Side-chain replacements in a nanobody against a Rhodococcus tRNA methyltransferase

The nanobody covers a patch of β-strands and flanking loops on tRNA (guanine-N1)-methyltransferase from Rhodococcus, a surface that mixes aromatic, aliphatic and charged side chains. All structures and outcomes described here are computed predictions about the interface, not measurements.

Target sequence: MDIPPLHEDLPTVRAWVQESTVWTARRGGRLVGAVRGTADGTAWQIGRLMVAPDLAGNGLGRRLLQHVEQNAPEHTTSFELFTGSKSVRNIRLYTRAGYSQLPPDPSHIPGVVYLSKPNAINSD

Starting nanobody: QLQLVESGGGLVQAGGSMRLSCAASGTVRYLTVGWHRQAPGKQRELVAKIRYTYTNYDDSVKGRFTISRDNTKNTVYLQMNSLKVEDTAVYYCAAILLLEPPEEYWGQGTQVTVSS

A model of the two together, with the target as the first chain:
Amino acid sequence: MDIPPLHEDLPTVRAWVQESTVWTARRGGRLVGAVRGTADGTAWQIGRLMVAPDLAGNGLGRRLLQHVEQNAPEHTTSFELFTGSKSVRNIRLYTRAGYSQLPPDPSHIPGVVYLSKPNAINSD
Amino acid sequence: QLQLVESGGGLVQAGGSMRLSCAASGTVRYLTVGWHRQAPGKQRELVAKIRYTYTNYDDSVKGRFTISRDNTKNTVYLQMNSLKVEDTAVYYCAAILLLEPPEEYWGQGTQVTVSS
Repeated sequence: MDIPPLHEDLPTVRAWVQESTVWTARRGGRLVGAVRGTADGTAWQIGRLMVAPDLAGNGLGRRLLQHVEQNAPEHTTSFELFTGSKSVRNIRLYTRAGYSQLPPDPSHIPGVVYLSKPNAINSD
Repeated sequence: QLQLVESGGGLVQAGGSMRLSCAASGTVRYLTVGWHRQAPGKQRELVAKIRYTYTNYDDSVKGRFTISRDNTKNTVYLQMNSLKVEDTAVYYCAAILLLEPPEEYWGQGTQVTVSS
């Protein structure tokens, strides 16, 4: 198993998928965690929260999530994210961090869970 | 799983205009969507991409092509103006959802032929 770079590993799409601010965590030079944020209007889109498997359960995922939320643009009203429906650990992490699943929508991609949390500072 | 269907291709005279459409079977809001093209004997190349409000274009098409998105119709467009013979290619709509791992979706492609 490889730990993919923070970007998309297929050669045909790698060059065209970029646009996010990325925060990384390192331990002795080793990349052990990452998260990214992208602005969409007043929503802060958080994605690809990744923690090295040997550090799972050590609170690194929660720290990365808090960090990316704290670095949202000033006018952010909501934090939004999505993950695979089988990503049970990530869904639990988000739920514990106050995220709720979005209402059902027929246009949602099957197998993907969409979650949001209001930004308490600007939650209008 | 997500399906992408291109339409709008065909034959057009040099200097003309054409609009390609990429209709998705689900929401395009969270996707990075790109139009790629492949001319005979050449590598497939990204022409334009859009994610949220951010767009990017290959230098060969800047000022001539415009990518846009209509979230209510789950459709991404490529408006092509001032077409050149060199724009002749099969154009593919592609999308990536940045999951772990990323999920990638491709349309079947639509032929654009620019005649002099």

Numbering is sequential along each chain, and residues belong to the nanobody unless assigned to the target. In the starting model, Arg29 in CDR1 forms salt bridges with target Asp40 and Glu80, and Tyr52 in CDR2 hydrogen bonds to target Gln45. Tyr30 and the CDR3 residues Leu97 and Leu99 gather around target Phe82, while Leu46, Lys49 and others cover target Trp16. Each variant is compared with the reference, the best design up to that point.

A95M/E104F alters two CDR3 residues: Ala95 grazes target Trp16, and Glu104 has no steady partner. The pair seems strongly unfavorable to predicted binding. No reliable pose results, so contacts cannot explain the loss.

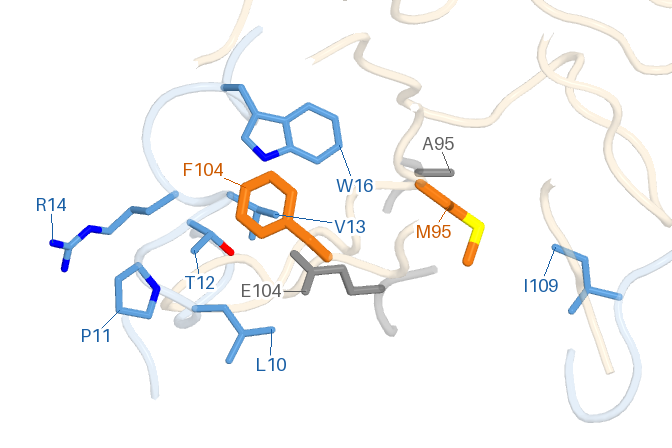
A95M/E104F is overlaid on the reference pose near target Val13, Trp16 and Ile109, with old side chains gray, new ones orange and target residues blue. Here and below, any dashes link polar atoms that lie close in one sampled model; the text follows the consensus of the predictions, so the two can differ.

Consider Y30R/E100L. Tyr30 rests on target Gln45, Phe82 and Tyr114, while Glu100 brushes target Arg48 and Met50. Predicted affinity falls sharply, and the nanobody's placement becomes uncertain. Arginine may be a poor substitute for a ring on this aromatic patch, although E100L could also contribute.

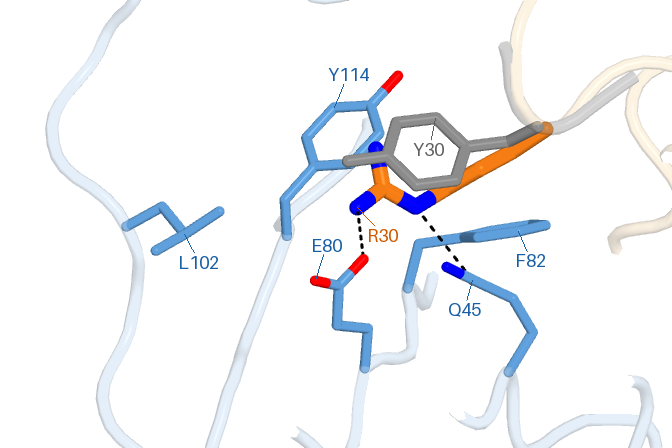
Y30R is shown with target Gln45, Phe82 and Tyr114.

G34W/R51H/E100V/P102R replaces Pro102, which lies against target Arg48, and three residues with only glancing contacts. All told, the variant is predicted to bind far more weakly. It has no dependable pose, and the four effects cannot be separated.

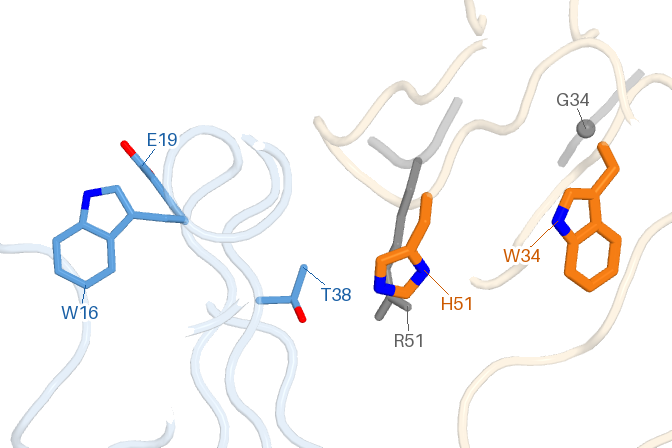
G34W/R51H is shown with target Trp16, Glu19 and Thr38.

R51H/L98G changes Arg51, which skims target Glu19 and Thr38, and Leu98, which contacts target Glu8, Val17 and Arg48. The pair appears favorable to predicted binding and becomes the reference. The pose shifts and Leu97 gains target Ile109, while His51 and Gly98 make little contact. Removing leucine from between charged residues may let the loop settle better, but neither replacement is tested alone.

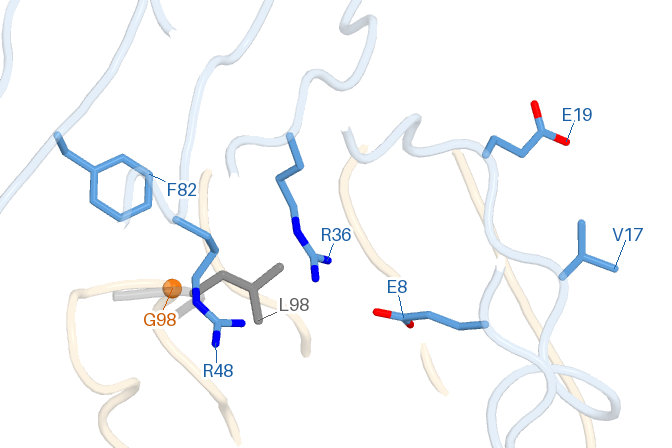
L98G is shown with target Glu8, Val17 and Arg48.

In L97I/G98Q, the outgoing Leu97 sits on target Phe82 and Ile109, and Gly98 just reaches target Arg48 and Phe82. Computed affinity is about the same, and the reference stays. Ile97 meets target Phe82 and Val112, Gln98 meets target Arg48, and Glu100 gains hydrogen bonds to target Ser87 and Asn90. Isoleucine probably preserves the hydrophobic role of leucine.

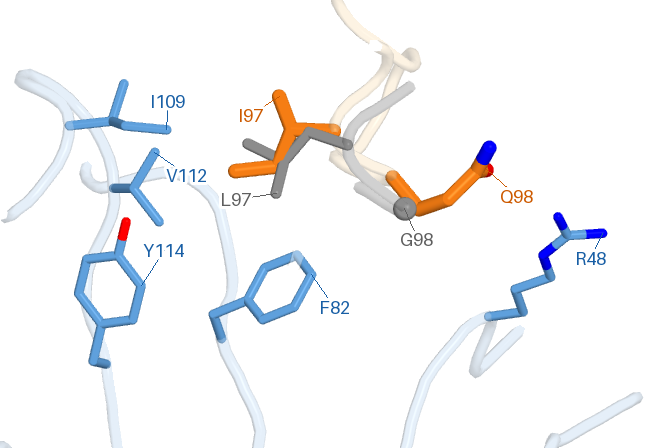
L97I/G98Q is shown with target Arg48, Phe82, Ile109 and Val112.

L31W/Y57K/L97W/E100D alters Leu97 again, along with Leu31, which grazes target Ile109, Tyr57, which has no steady contact, and Glu100, now hydrogen bonded to target Thr83. Overall, the variant is expected to bind much more weakly. No clear pose emerges; two tryptophans may crowd the space around target Ile109.

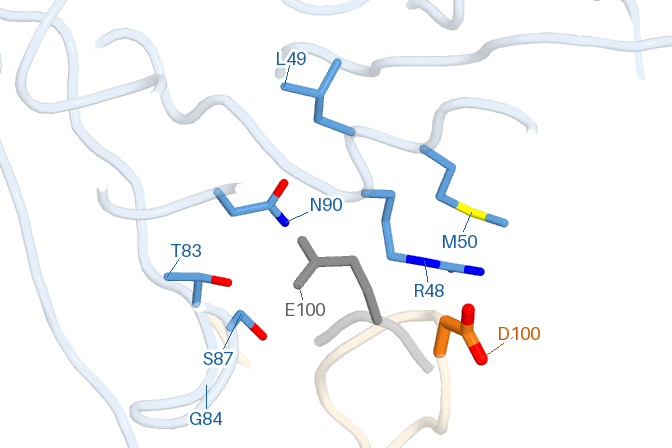
E100D is overlaid on the reference pose near target Thr83, Ser87 and Asn90.

N56D/P102D replaces residues in faint contact with target Gln18 and Arg48, respectively. It seems highly unfavorable to modelled binding. Neither aspartate finds a partner, and Glu100 loses its bond to target Thr83, although Tyr54 gains target Trp16 and Ser20. Losing the rigid proline may loosen CDR3.

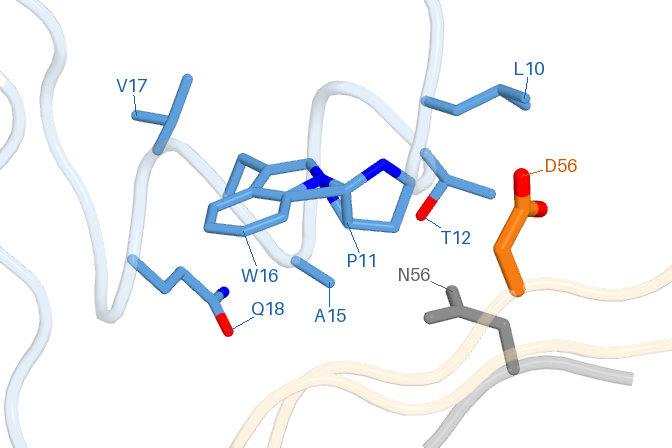
N56D is shown with target Trp16, Val17 and Gln18.

Consider N56E/E100D, at the residues that brush target Gln18 and bond to target Thr83. Predicted affinity is lowered. Glu56 makes no steady contact, Asp100 only skims target Leu49 and Met50, and Leu99 loses target Val112. Aspartate keeps the charge of glutamate but may be too short for the same hydrogen bond.

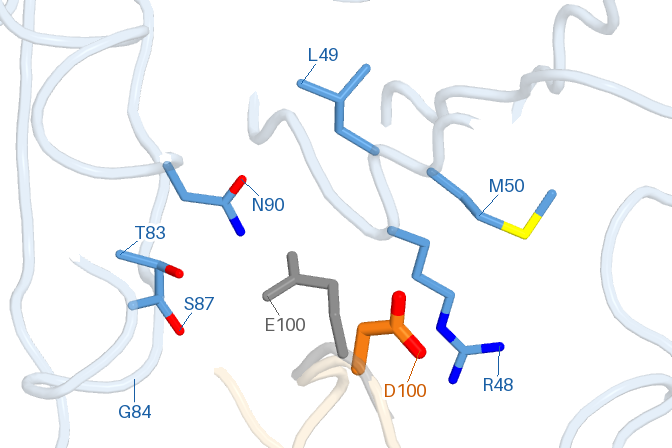
E100D is shown with target Leu49, Met50 and Thr83.

Y52F/L99P changes Tyr52, which covers target Thr38 and Asp40 and bonds to target Gln45, and Leu99, which nestles against target Phe82, Thr83 and Val112. All told, predicted binding is far weaker, with no trustworthy pose. Phenylalanine lacks the hydrogen-bonding hydroxyl and proline constrains the backbone, so either could be responsible.

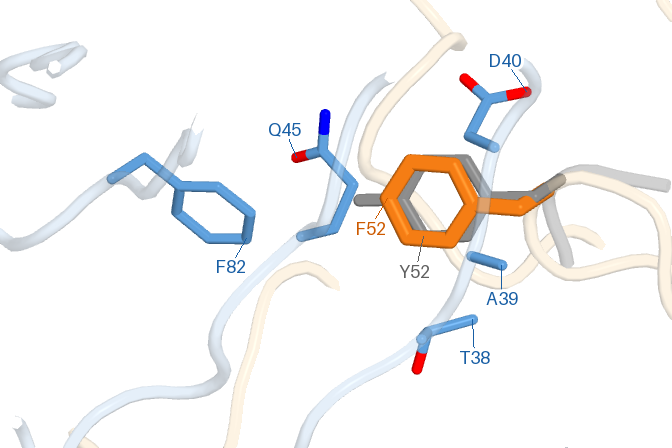
Y52F is shown with target Thr38, Asp40 and Gln45.

G26T/N56K replaces residues that lightly touch target Ser107 and Gln18, respectively. It appears unfavorable to predicted binding. Thr26 reaches target His108 and Ile109, but Lys56 finds no partner. Glu100 trades its bond to target Thr83 for a salt bridge with target Arg48, Leu2 loses target Ile109, and Leu99 loses target Val112. The disturbance in CDR3 may outweigh the gains.

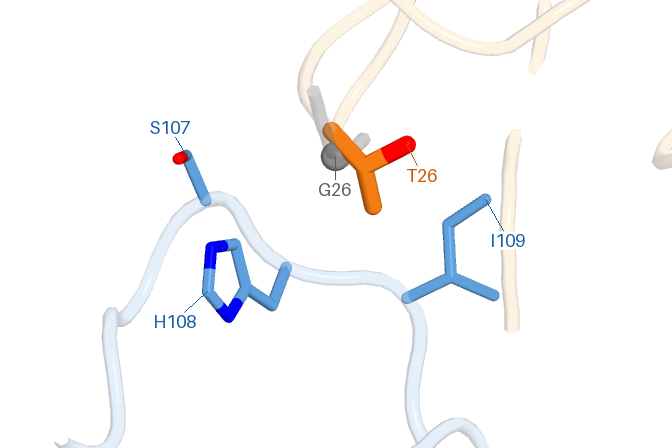
G26T is shown with target Ser107, His108 and Ile109.

Take L97M/L99Q, which replaces both leucines lying on target Phe82. Computed affinity drops steeply, and the complex has no well-defined pose. A polar amide at position 99 plausibly suits this hydrophobic patch poorly, though the methionine may share the cost.

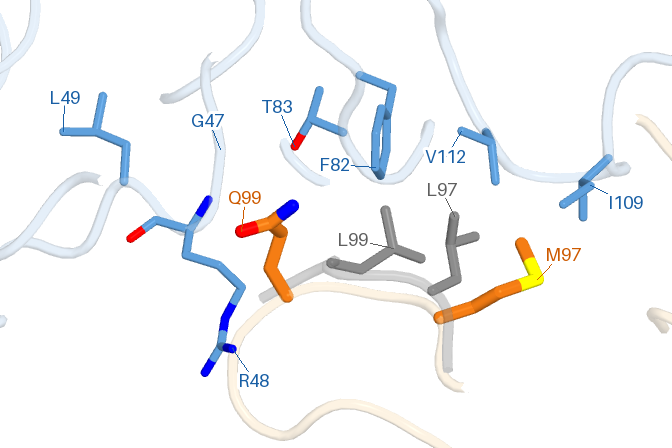
L97M/L99Q is overlaid on the reference pose near target Phe82, Ile109 and Val112.

Y57Q/G98Q changes Tyr57, which lacks a steady partner, and Gly98, at the edge of target Arg48 and Phe82. On balance, the variant is predicted to bind about as well and is not kept. Gln57 remains unengaged, while Gln98 leans on target Arg48, a contact that apparently adds little.

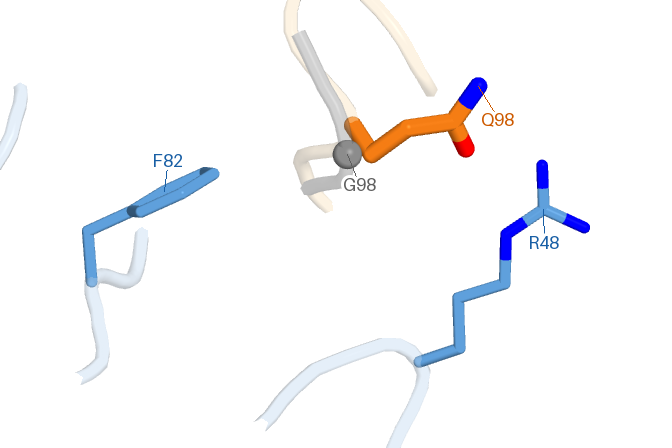
G98Q is shown with target Arg48 and Phe82.

T27L/P102V replaces Thr27, which lies against target Ser107 and shares a backbone hydrogen bond with it, and Pro102, which grazes target Arg48. The pair seems very unfavorable to predicted binding and yields no reliable pose. A change in the shape of either loop is a possible cause.

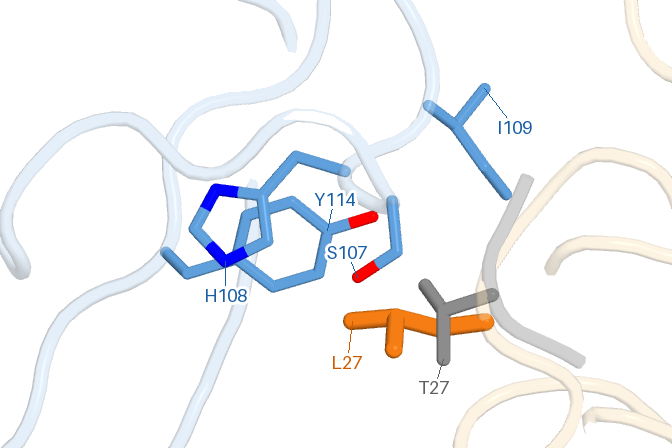
T27L is shown with target Ser107, His108 and Ile109.

Consider R29L/L99F, at the arginine paired with target Asp40 and Glu80 and the leucine on target Phe82, Thr83 and Val112. Modelled affinity is greatly lowered, and the pose is unresolved. Leucine cannot form the salt bridges, and phenylalanine may be too bulky at position 99.

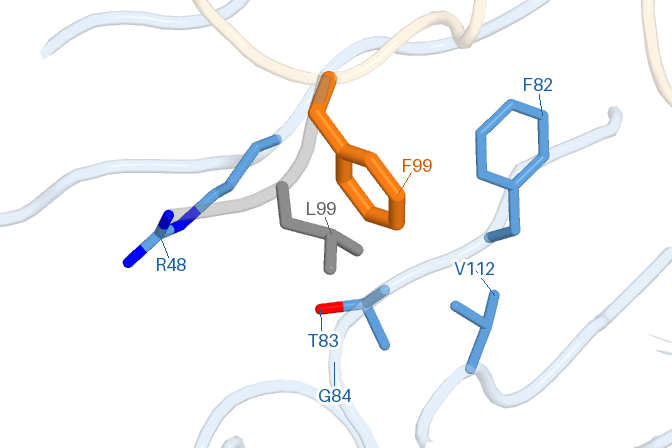
L99F is shown with target Phe82, Thr83 and Val112.

H51R/Y52F/N56S/L99G changes two marginal contacts together with Tyr52, bonded to target Gln45, and Leu99, seated on target Phe82. Altogether, the variant is expected to bind far more weakly. It cannot be placed with confidence, but losing the hydroxyl and the leucine side chain is a plausible explanation.

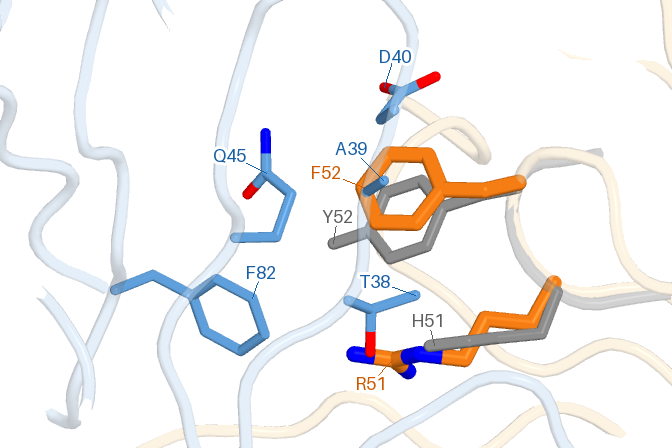
H51R/Y52F is overlaid on the reference pose near target Thr38, Asp40 and Gln45.

In G34L/T53E/Y54L/G98Q, the outgoing Gly34 and Thr53 have no steady contacts, Tyr54 rests on target Glu19 and Thr38, and Gly98 skims target Arg48 and Phe82. The set seems favorable to predicted binding and becomes the reference. Glu53 lies along target Ala39 and Asp40 and hydrogen bonds to the backbone of target Gly41. Leu54 keeps target Thr38, Thr27 gains target His108, and Leu34 and Gln98 add no firm contact. The reach of Glu53 is a likely contributor, though it is not isolated.

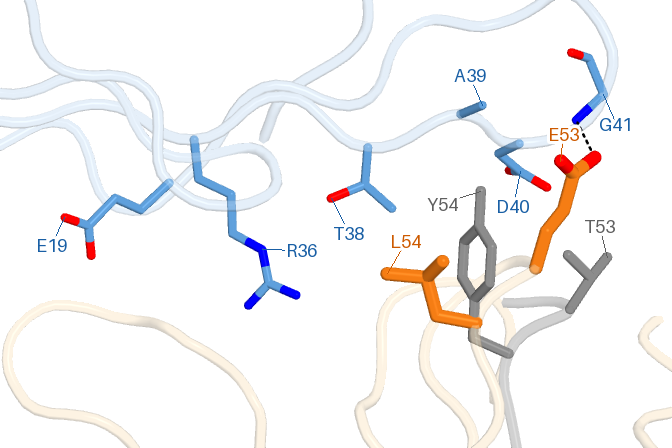
T53E/Y54L is shown with target Thr38, Ala39, Asp40 and Gly41.

Take T27Q/E53H, at the residues bonded to the backbones of target Ser107 and Gly41. Predicted affinity is lowered. Gln27 adds a hydrogen bond to target Ser107 but leaves target His108, and His53 bonds to target Glu19 instead of Gly41. Gln98 gains target Arg48, while Tyr30 loses target Gln45. The new contacts apparently do not repay those lost.

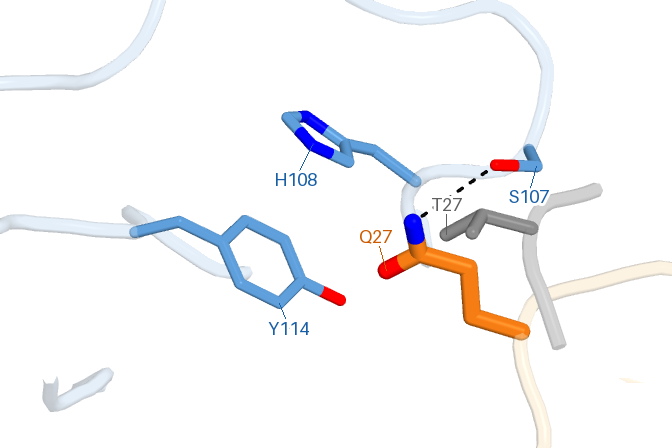
T27Q is shown with target Ser107, His108 and Tyr114.

H51S/Q98M replaces His51, which brushes target Arg36 and Thr38, and Gln98, which brushes target Arg48 and Phe82. All told, the variant is computed to bind more weakly. Ser51 loses touch with the target, Met98 meets target Arg48, and Thr27 loses target His108. These small shifts do not clearly explain the decline.

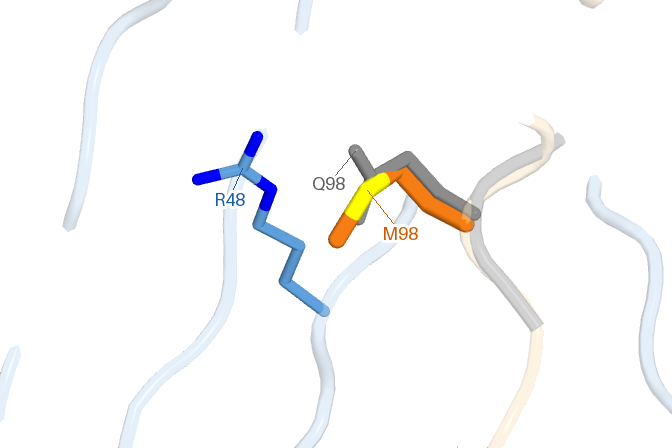
Q98M is shown with target Arg48.

G26R/L54N changes Gly26, which scarcely reaches target Ser107, and Leu54, which sits on target Thr38. The pair appears favorable to predicted binding and becomes the reference. Arg26 hydrogen bonds to the backbone of target Pro106 and stretches across target Ser107, Ile109 and Pro110, while Leu2 loses target Ile109. Asn54 meets target Glu19. Arginine's long stem and polar tip may suit this loop better than the threonine tried earlier, though Asn54 may also help.

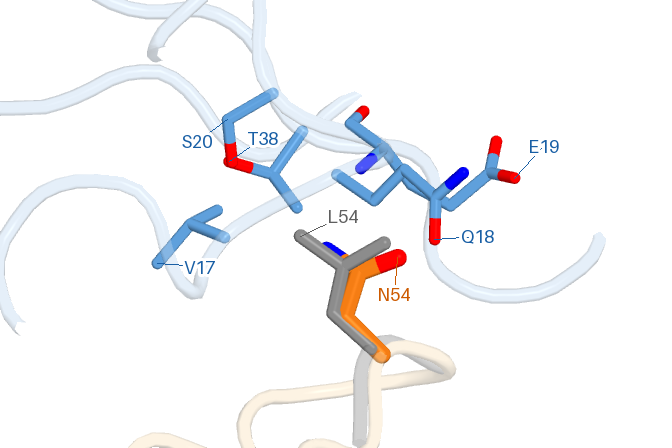
L54N is shown near target Glu19, Ser20 and Thr38, with the previous nanobody overlaid on the new pose.

The best design overall carries G26R/G34L/R51H/T53E/Y54N/L98Q. Its predicted binding is far better than that of the starting nanobody, and its interface is modelled with confidence.

Final nanobody: QLQLVESGGGLVQAGGSMRLSCAASRTVRYLTVLWHRQAPGKQRELVAKIHYENTNYDDSVKGRFTISRDNTKNTVYLQMNSLKVEDTAVYYCAAILQLEPPEEYWGQGTQVTVSS

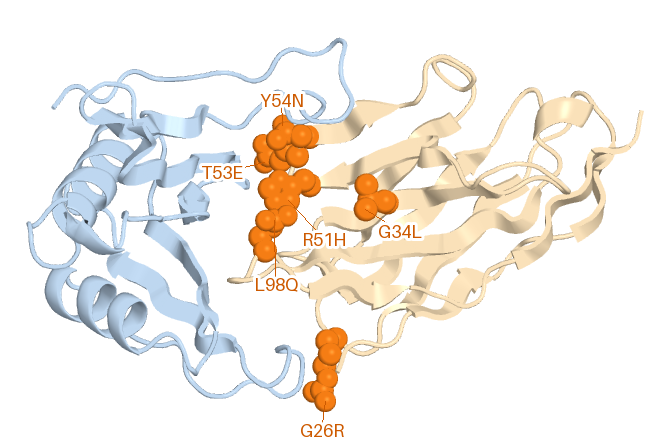
The final complex is shown with the target pale blue, the nanobody pale orange and side chains that differ from the start as orange spheres.

The predictions favor a binder that surrounds target Phe82 with an aromatic ring at position 30 and medium aliphatic side chains at 97 and 99. Around this core, they favor Arg29 against target Asp40 and Glu80, Tyr52 bonded to target Gln45, Glu100 bonded to target Thr83 and Thr27 along target Ser107, with Leu46 and Lys49 covering target Trp16. At the edges, improvements accompany long side chains that reach the backbone of target loops, namely Arg26 and Glu53. Position 98 accepts glycine or glutamine, the latter hydrogen bonding to target Arg48 in the final model.

The predictions disfavor variants that remove the charge at 29, the ring at 30 or the hydroxyl at 52, or that put tryptophans at 31 and 97. Every variant replacing Thr27, Asn56, Leu99, Glu100 or Pro102 also fares worse. Because the replacements always come in groups, these preferences for individual positions remain inferences.